# Reading a minibinder interface on a bacterial HEPN protein

Target, a bacterial RiboL-PSP-HEPN domain-containing protein: MDAAFSRAPDHSADIELQADFAKYLCVLTSGYLESALCALLLGYAQARCAPEVASFIEKQLGPWTNPKAEKIIDLFGAFSQSWRDNLTAYLVDQRKDSVNSLVALRHKIAHGESVGTSLSQIRSHYRTVNEVIEHIAGLVDP

Starting design, an 80-residue minibinder: DFLEESEEHLEALRRALKNADGNIEFMLASIGKALEYALDVLEEAGNASSEEEREEYLELLEEFGEVAEEFMAELQKLLQ

Predicted complex (target, then binder):
Amino acid sequence: MDAAFSRAPDHSADIELQADFAKYLCVLTSGYLESALCALLLGYAQARCAPEVASFIEKQLGPWTNPKAEKIIDLFGAFSQSWRDNLTAYLVDQRKDSVNSLVALRHKIAHGESVGTSLSQIRSHYRTVNEVIEHIAGLVDP
Amino acid sequence: DFLEESEEHLEALRRALKNADGNIEFMLASIGKALEYALDVLEEAGNASSEEEREEYLELLEEFGEVAEEFMAELQKLLQ
């Protein structure tokens, strides 16, 4: 079949391009969450620990990825029960769902799976990510 | 003019990247700004009055994404 024979105007290329940028921002937002939480925790450790202890913590953070709410609580909770209790109460309902959904979306995109992602949805995830980062920044450095 | 403001924001972020000196909070704030500006530009691309205007916005989006990636790379160097 000759594809040039019955082509409509190429709106599908424009839609596909915008969808690609939306996926790109989803991946960046997920990476932002991951990088920010690791940086905050390592900054805390470097400020308070002997260099050998901070180096051990840095090594533990190397394989830490895909920060679903429970992984965030487990990591920070290992440092302080107070942090665990705070984050367990904080990462609930819509905030928990948003964090977990963002991690799941990034995973699907990384494996080449088809995802439908609206600008409204990504912006909501970004706002939640920004709030989570600010909350934890205040938690580890009050 | 949104396009002009966005180009000014991009230039400011690029200057900040060149002058980055290892401040974690500053780098995190800069990544956040770059992502927020990229989202704003994507929204305006969807509201563009012409294909040419839409392409200009998507080009800016890509540049904001690159700046965010560069800040993340600088942050990663601090975590080594």
């Amino acid at each position: 079949m000759d594809a040039a024979f019955s082509r409509a105007p190429d709106h599908s290329a424009d839609i596909e391009l915008q969808a690609d940028f939306a996926k790109y921002l989803c991946v960046l937002t997920s990476g932002y969450l991951e990088s920010a939480l690791c940086a905050l925790l390592l900054g805390y450790a470097q400020a308070r620990c002997a260099p050998e202890v901070a180096s051990f913590i840095e090594k533990q953070l190397g394989p830490w990825t895909n920060p679903k709410a429970e992984k965030i609580i487990d990591l920070f909770g290992a440092f302080s029960q107070s942090w665990r209790d705070n984050l367990t109460a904080y990462l609930v309902d819509q905030r928990k769902d948003s964090v977990n959904s963002l991690v799941a979306l990034r995973h699907k995109i990384a494996h080449g799976e088809s995802v439908g992602t609206s600008l409204s949805q990504i912006r909501s995830h970004y706002r939640t990510v920004n709030e989570v980062i600010e909350h934890i920044a205040g938690l580890v450095d009050p | 003019d949104f396009l002009e403001e966005s180009e000014e924001h991009l230039e400011a972020l690029r200057r900040a990247l060149k002058n980055a000196d290892g401040n974690i909070e500053f780098m995190l704030a800069s990544i956040g700004k770059a992502l927020e500006y990229a989202l704003d530009v994507l929204e305006e691309a969807g509201n563009a009055s012409s294909e040419e205007e839409r392409e200009e916005y998507l080009e800016l989006l890509e540049e904001f994404g690159e700046v965010a990636e560069e800040f993340m790379a600088e942050l990663q160097k601090l975590l080594q």

The site is mostly helical. It runs from target D14 through F21, L25 and Y32 to Q46, and takes in target L119, R123 and Y126 from later in the chain. The binder faces it with its second and third helices.

All structures and binding outcomes here are computed predictions, not measurements. Each variant is built on the baseline, the best design so far, and compared with it. Substitutions are always in the binder, and target residues are labelled as such.

## Helix 2 and the surface around target R123

What does E43P + R54K do to the starting design?

Prediction: Affinity is expected to fall sharply. Binder K54 keeps the salt bridge that arginine makes with target D14, but P43 gives up the one to target R123, and the binder shifts on the site. Proline cannot donate a backbone hydrogen bond, so strain in helix 2 may add to the cost of the missing charge.

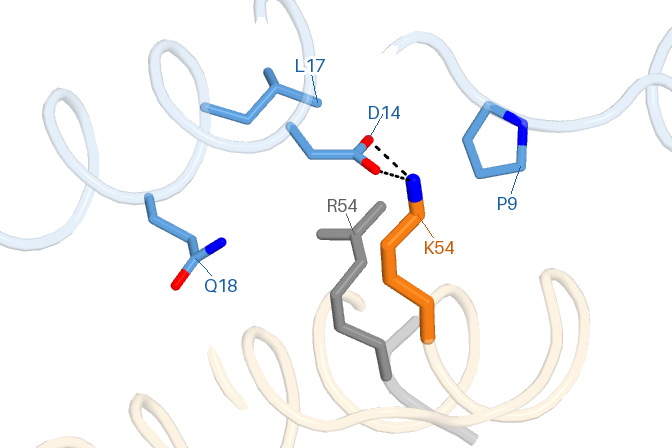
Close-up of R54K with target P9, D14, L17 and Q18, showing the old side chain in gray, the new one in orange and target residues in blue. Throughout, dashed lines are the polar contacts of just the one model drawn; a bond that most other predictions lack is treated as absent in the text.

How does the binder fare with E36N + L39N?

Prediction: It comes out far behind in the prediction. Binder N36 still lies against target Y126. The leucine at 39 nestles among target L25, I122, R123 and Y126, whereas asparagine retains only the backbone hydrogen bond to R123. A small polar amide is probably a poor match for this largely nonpolar pocket.

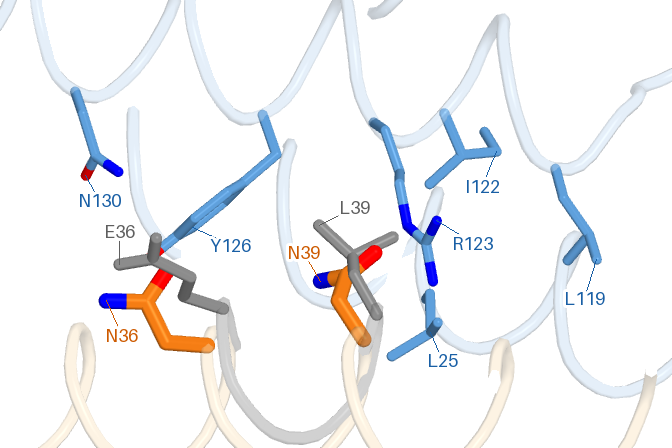
L39N and E36N beside target L25, I122, R123 and Y126.

What follows from G32Q + A38D + D40Y?

Prediction: Predicted affinity drops steeply. Binder Q32 adds contact with target N130, but Y40 finds no stable partner to replace the aspartate's salt bridge with target R123. Binder D38 also sets a charge against nonpolar target L25. Either of these last changes could be costly.

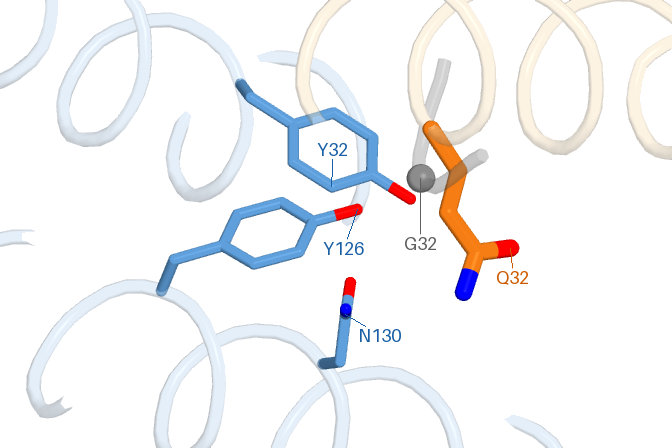
G32Q with target Y32, Y126 and N130.

What is the effect of L35Q + A38S + E43M?

Prediction: The substitutions are expected to reduce affinity greatly. In the baseline, binder L35 rests on target L28, Y32 and Y126, A38 on target L25, and E43 pairs with target R123. The variant cannot be placed reliably, so its new contacts are unknown. Making the nonpolar face more polar while removing a charge pair is a plausible cause.

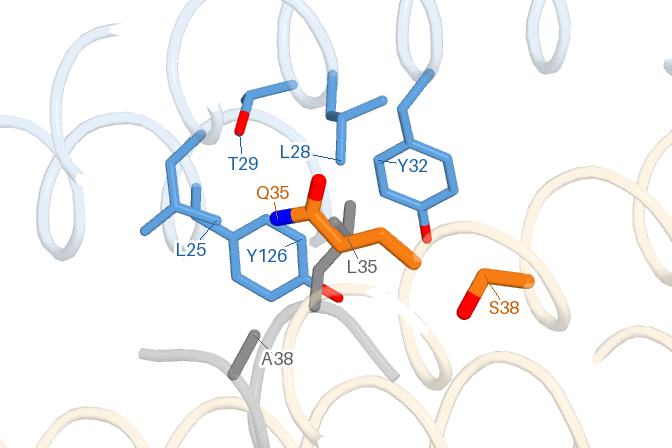
L35Q and A38S near target L25, L28, Y32 and Y126.

Where does L42N + E43L + L78M leave the design?

Prediction: It lands far behind the baseline in the prediction. Binder N42 still meets target L25 and L119 but loses leucine's reach to target F21 and A22. Binder L43 touches target L119 and cannot pair with target R123, while position 78 goes from marginal contact to none that lasts. The changes at 42 and 43 are the likelier causes.

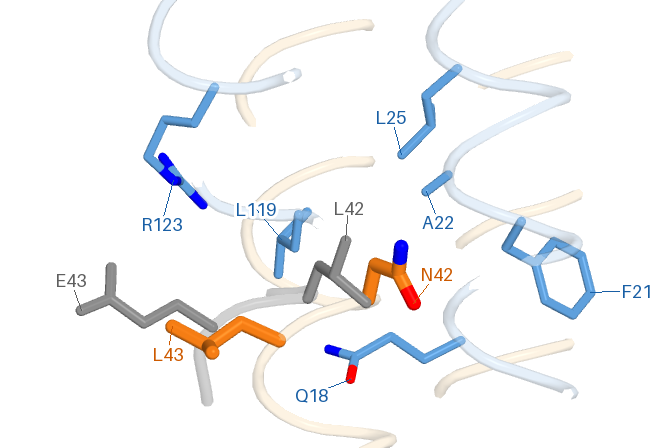
L42N and E43L among target F21, A22, L25, L119 and R123.

How does affinity respond to L35F + E36K + E69P?

Prediction: A large fall in affinity is predicted. Binder F35 and K36 keep the partners of the residues they replace. P69 loses glutamate's hydrogen bond to target Y24 and its contact with target L28, and binder L58 and L61 also lose some packing. Proline may disturb helix 3, though the bulk at 35 or the charge reversal at 36 could contribute.

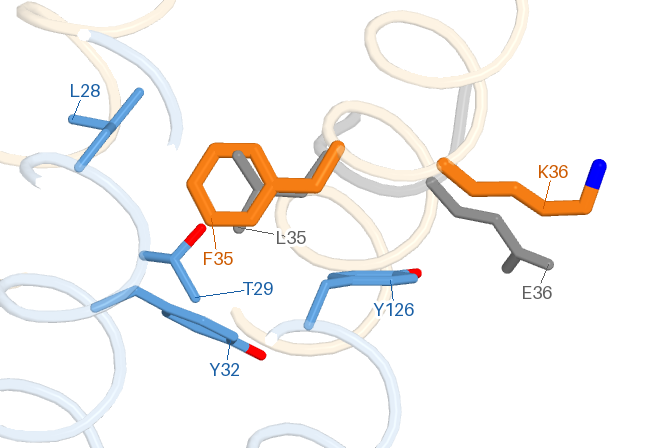
L35F and E36K with target L28, T29, Y32 and Y126.

## The flanks of the site and the ring of target F21

What happens with A38W + E43V + L79Y?

Prediction: Predicted affinity falls. Binder W38 extends beyond target L25 to F21 and Y24, and Y79 trades target L42 for target L61. Binder V43 only grazes target R123, with no salt bridge. The binder also shifts, and its L39 loses target I122, suggesting that the larger rings gain contacts at the expense of the existing fit.

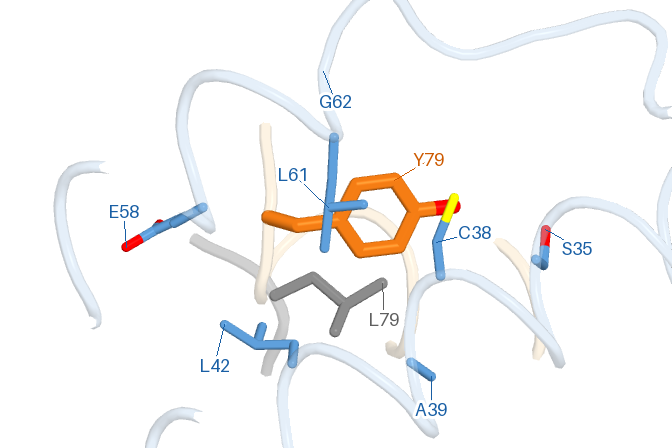
L79Y near target C38, A39, L42 and L61.

What does I24E + G65A bring?

Prediction: The pair is expected to reduce affinity. Binder I24 sits against target A39, while glutamate merely brushes that region. Binder A65 touches target Y24 but lacks the backbone hydrogen bond seen with glycine. A charged side chain may suit the small nonpolar patch poorly, but the two effects cannot be separated.

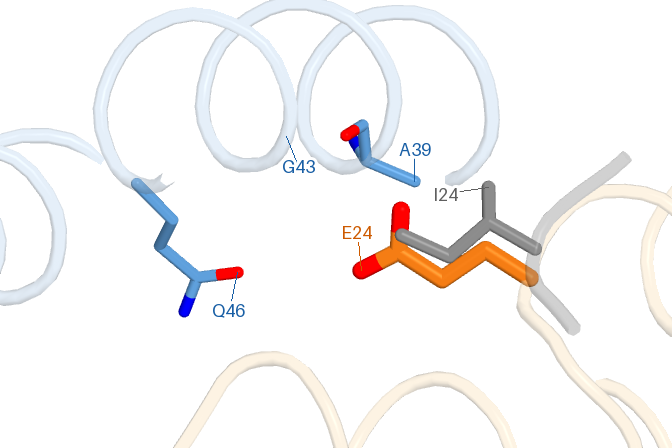
I24E beside target A39, G43 and Q46.

How does L42M + L58I + E66K compare with the baseline?

Prediction: This variant comes out behind in the prediction. Binder M42 gains target Q18 but leaves target L25, as do binder A38 and L61. Binder I58 keeps target L17 and F21, and position 66 remains barely in contact with target Y24. All the lost packing involves target L25, which hints that covering it matters.

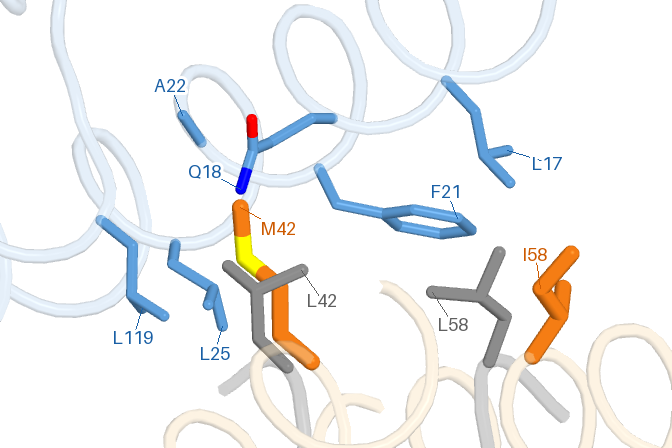
L42M and L58I with target L17, Q18, F21 and L25.

What comes of L28R + L35Y + A38T?

Prediction: Predicted affinity falls a long way. Binder L28 normally lies on target A36 and L40, with L35 and A38 continuing the nonpolar stripe toward target L25. No dependable binding position emerges for the variant. Each replacement is larger and more polar, so crowding and buried polar groups are both possible explanations.

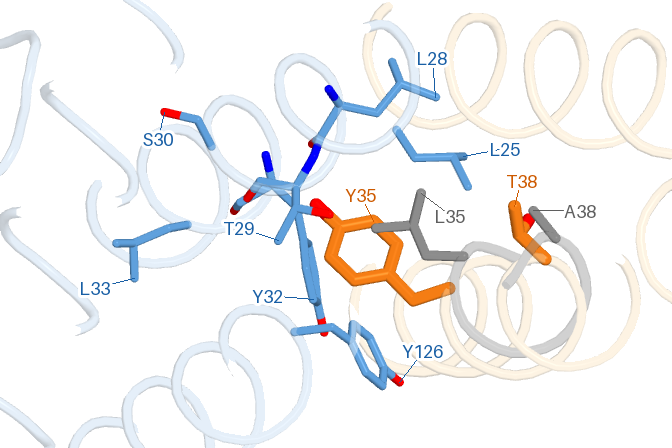
L35Y and A38T laid onto the baseline's pose, near target L25, L28, Y32 and Y126.

What is the result of L58V + E66Q?

Prediction: Predicted affinity is essentially unchanged, and the baseline stays. Binder V58 reaches target L17 and F21 as leucine does, and Q66, like glutamate, hardly meets target Y24. Binder L61 loses target L25 here too, so that loss alone need not be costly.

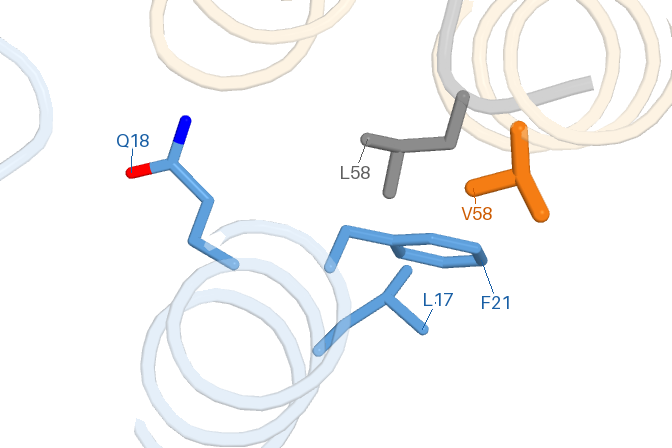
L58V against target L17, Q18 and F21.

## The helix ends and the rim of the interface

What does G46I + L78N do?

Prediction: The pair is expected to enhance affinity and becomes the baseline. Glycine at binder position 46 scarcely reaches target Q18, whereas isoleucine packs against both Q18 and target L119. Binder N78 gives up only a faint contact with target Q46. The added nonpolar surface at 46 is the likelier source of the gain, although neither substitution is tested alone.

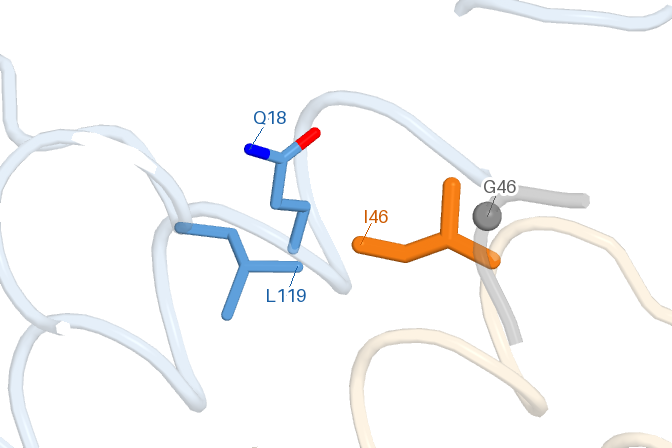
G46I with target Q18 and L119.

How does A20S + L79T fare?

Prediction: It comes out level in the prediction and is not kept. Binder position 20, in a loop, has no lasting target contact either way. In the current baseline, binder L79 touches target A39 and L42 and has a backbone hydrogen bond to target Q46. Threonine keeps only target L42, so this edge appears to tolerate a smaller side chain.

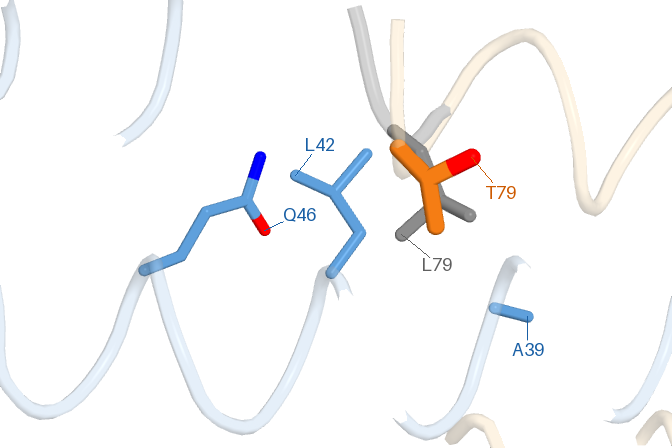
L79T near target A39, L42 and Q46.

What is the effect of F2A + E62K?

Prediction: No appreciable change in affinity is expected, and the baseline stands. Binder position 2, in helix 1, has no steady contact before or after. Binder K62 lies on target F21 just as glutamate does, suggesting that this contact relies on the side chain's carbon stem more than its charge.

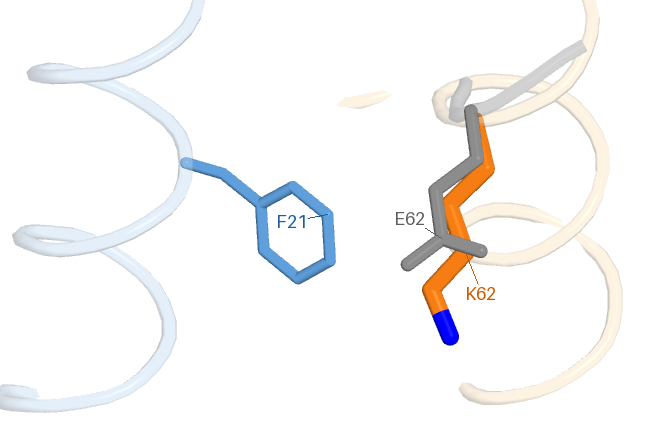
E62K beside target F21.

## The nonpolar surface around target L25

Where does I31T + A38E leave affinity?

Prediction: Predicted affinity drops heavily. Binder T31 still touches target Y32 and E38 still touches target L25, while binder I46 loses target L119. Such similar contacts do little to explain the size of the drop. The cost may be chemical, since a hydroxyl and a carboxylate now sit against nonpolar surfaces, probably with less access to water.

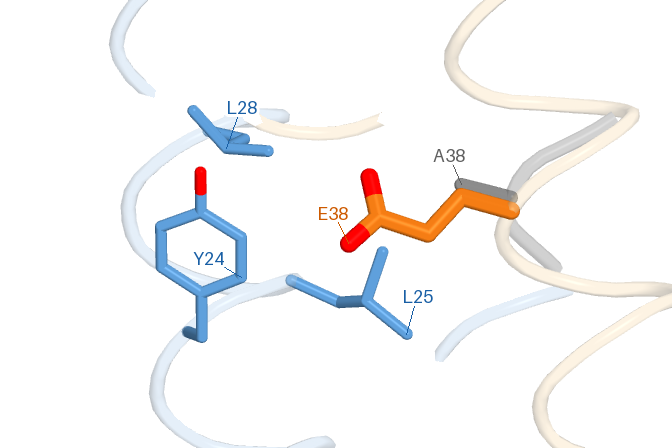
A38E with target Y24, L25 and L28.

What happens with I24E + L61D + L75F?

Prediction: The variant finishes behind in the prediction. Binder E24 loses isoleucine's contact with target A39. Binder D61 keeps only target F21 from leucine's spread across F21, Y24 and L25. F75 adds target S35 to its contact with target A39, but this apparently cannot offset two acidic residues replacing nonpolar ones.

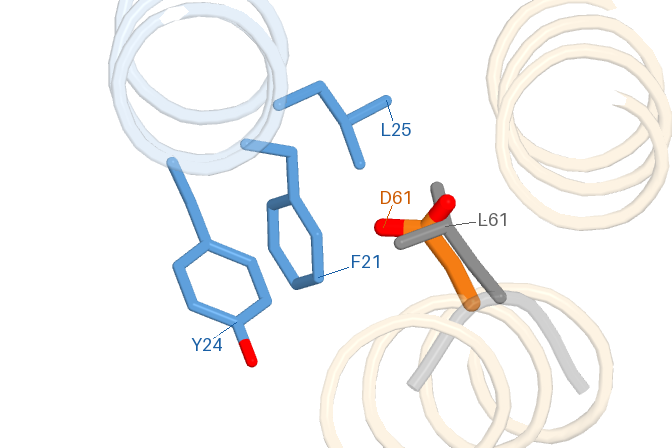
L61D near target F21, Y24 and L25.

How does the design respond to L39F + R54H + L79V?

Prediction: Predicted affinity rises, and all three substitutions enter the baseline. Binder F39 keeps leucine's packing on target L25, I122, R123 and Y126 and adds target L119, which binder E43 and I46 relinquish. H54 exchanges a salt bridge with target D14 for packing there and a hydrogen bond to target Q18. V79 preserves leucine's contacts, and binder E36 gains a salt bridge to target R123. The ring at 39 may fill its pocket better, but the credit cannot be assigned to one substitution.

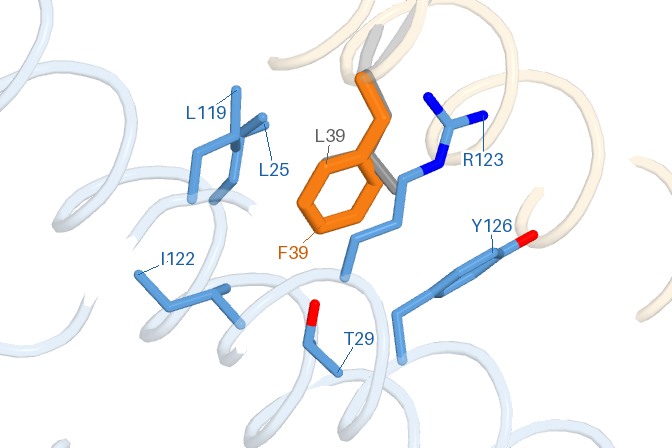
L39F among target L25, L119, I122, R123 and Y126.

What follows from F39D + I46L?

Prediction: The pair is expected to reduce affinity severely. Binder D39 forms a salt bridge with target R123 but abandons all of phenylalanine's packing, and binder E36 loses its own bridge to that arginine. Binder L46 extends from target Q18 to R7, D14 and L17. As with asparagine at 39, the likely problem is an unfilled nonpolar pocket, which a new charge pair does not seem to repay.

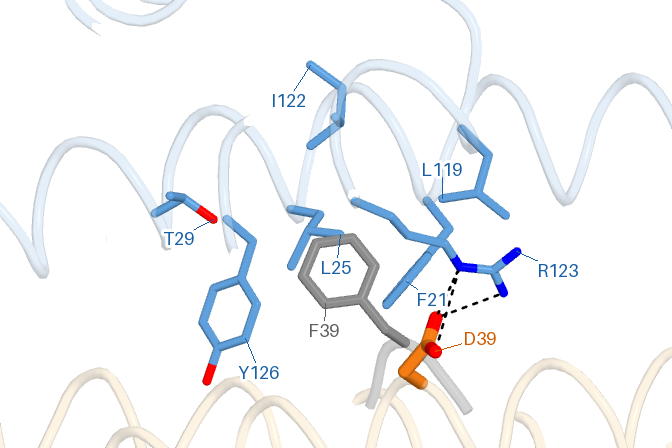
F39D with target L25, L119, I122, R123 and Y126.

## The whole interface

The best design overall carries L39F + G46I + R54H + L78N + L79V. It comes out ahead of the starting design in the prediction, with a confidently modelled interface.

Final sequence: DFLEESEEHLEALRRALKNADGNIEFMLASIGKALEYAFDVLEEAINASSEEEHEEYLELLEEFGEVAEEFMAELQKNVQ

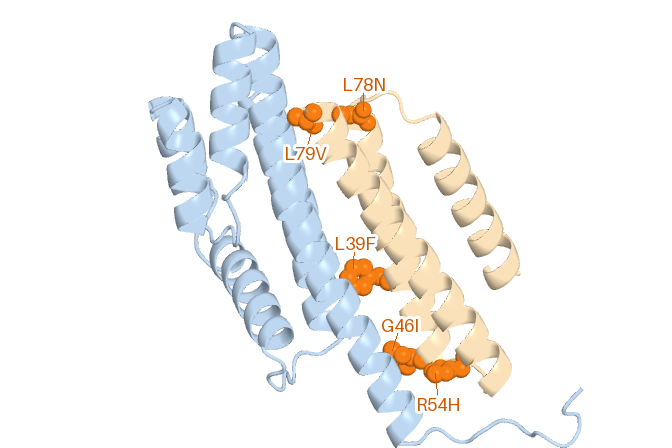
The final complex, with the target in pale blue, the binder in pale orange and side chains that differ from the start as orange spheres.

Because every variant combines substitutions, preferences at single positions are inferences. The predictions favor a continuous nonpolar face on binder helix 2. L28, I31 and L35 cover the region around target Y32, a small A38 and L42 cover target L25, and F39 fills the pocket beside target I122 and Y126. I46 extends this face to target Q18.

Along the edge, they favor acidic binder residues at 36, 40 and 43, all paired with target R123. On helix 3, they favor nonpolar side chains at 58 and 61 against target F21, with H54 near target Q18 and E69 hydrogen-bonded to target Y24. Binder positions 2, 20 and 62 look permissive, as does a smaller side chain at 79.

The predictions argue against polar or charged replacements at binder positions 24, 35, 38, 39, 42 and 61, against large rings at 35 and 38, against proline in the contacting helices, and against removing the acids that face target R123.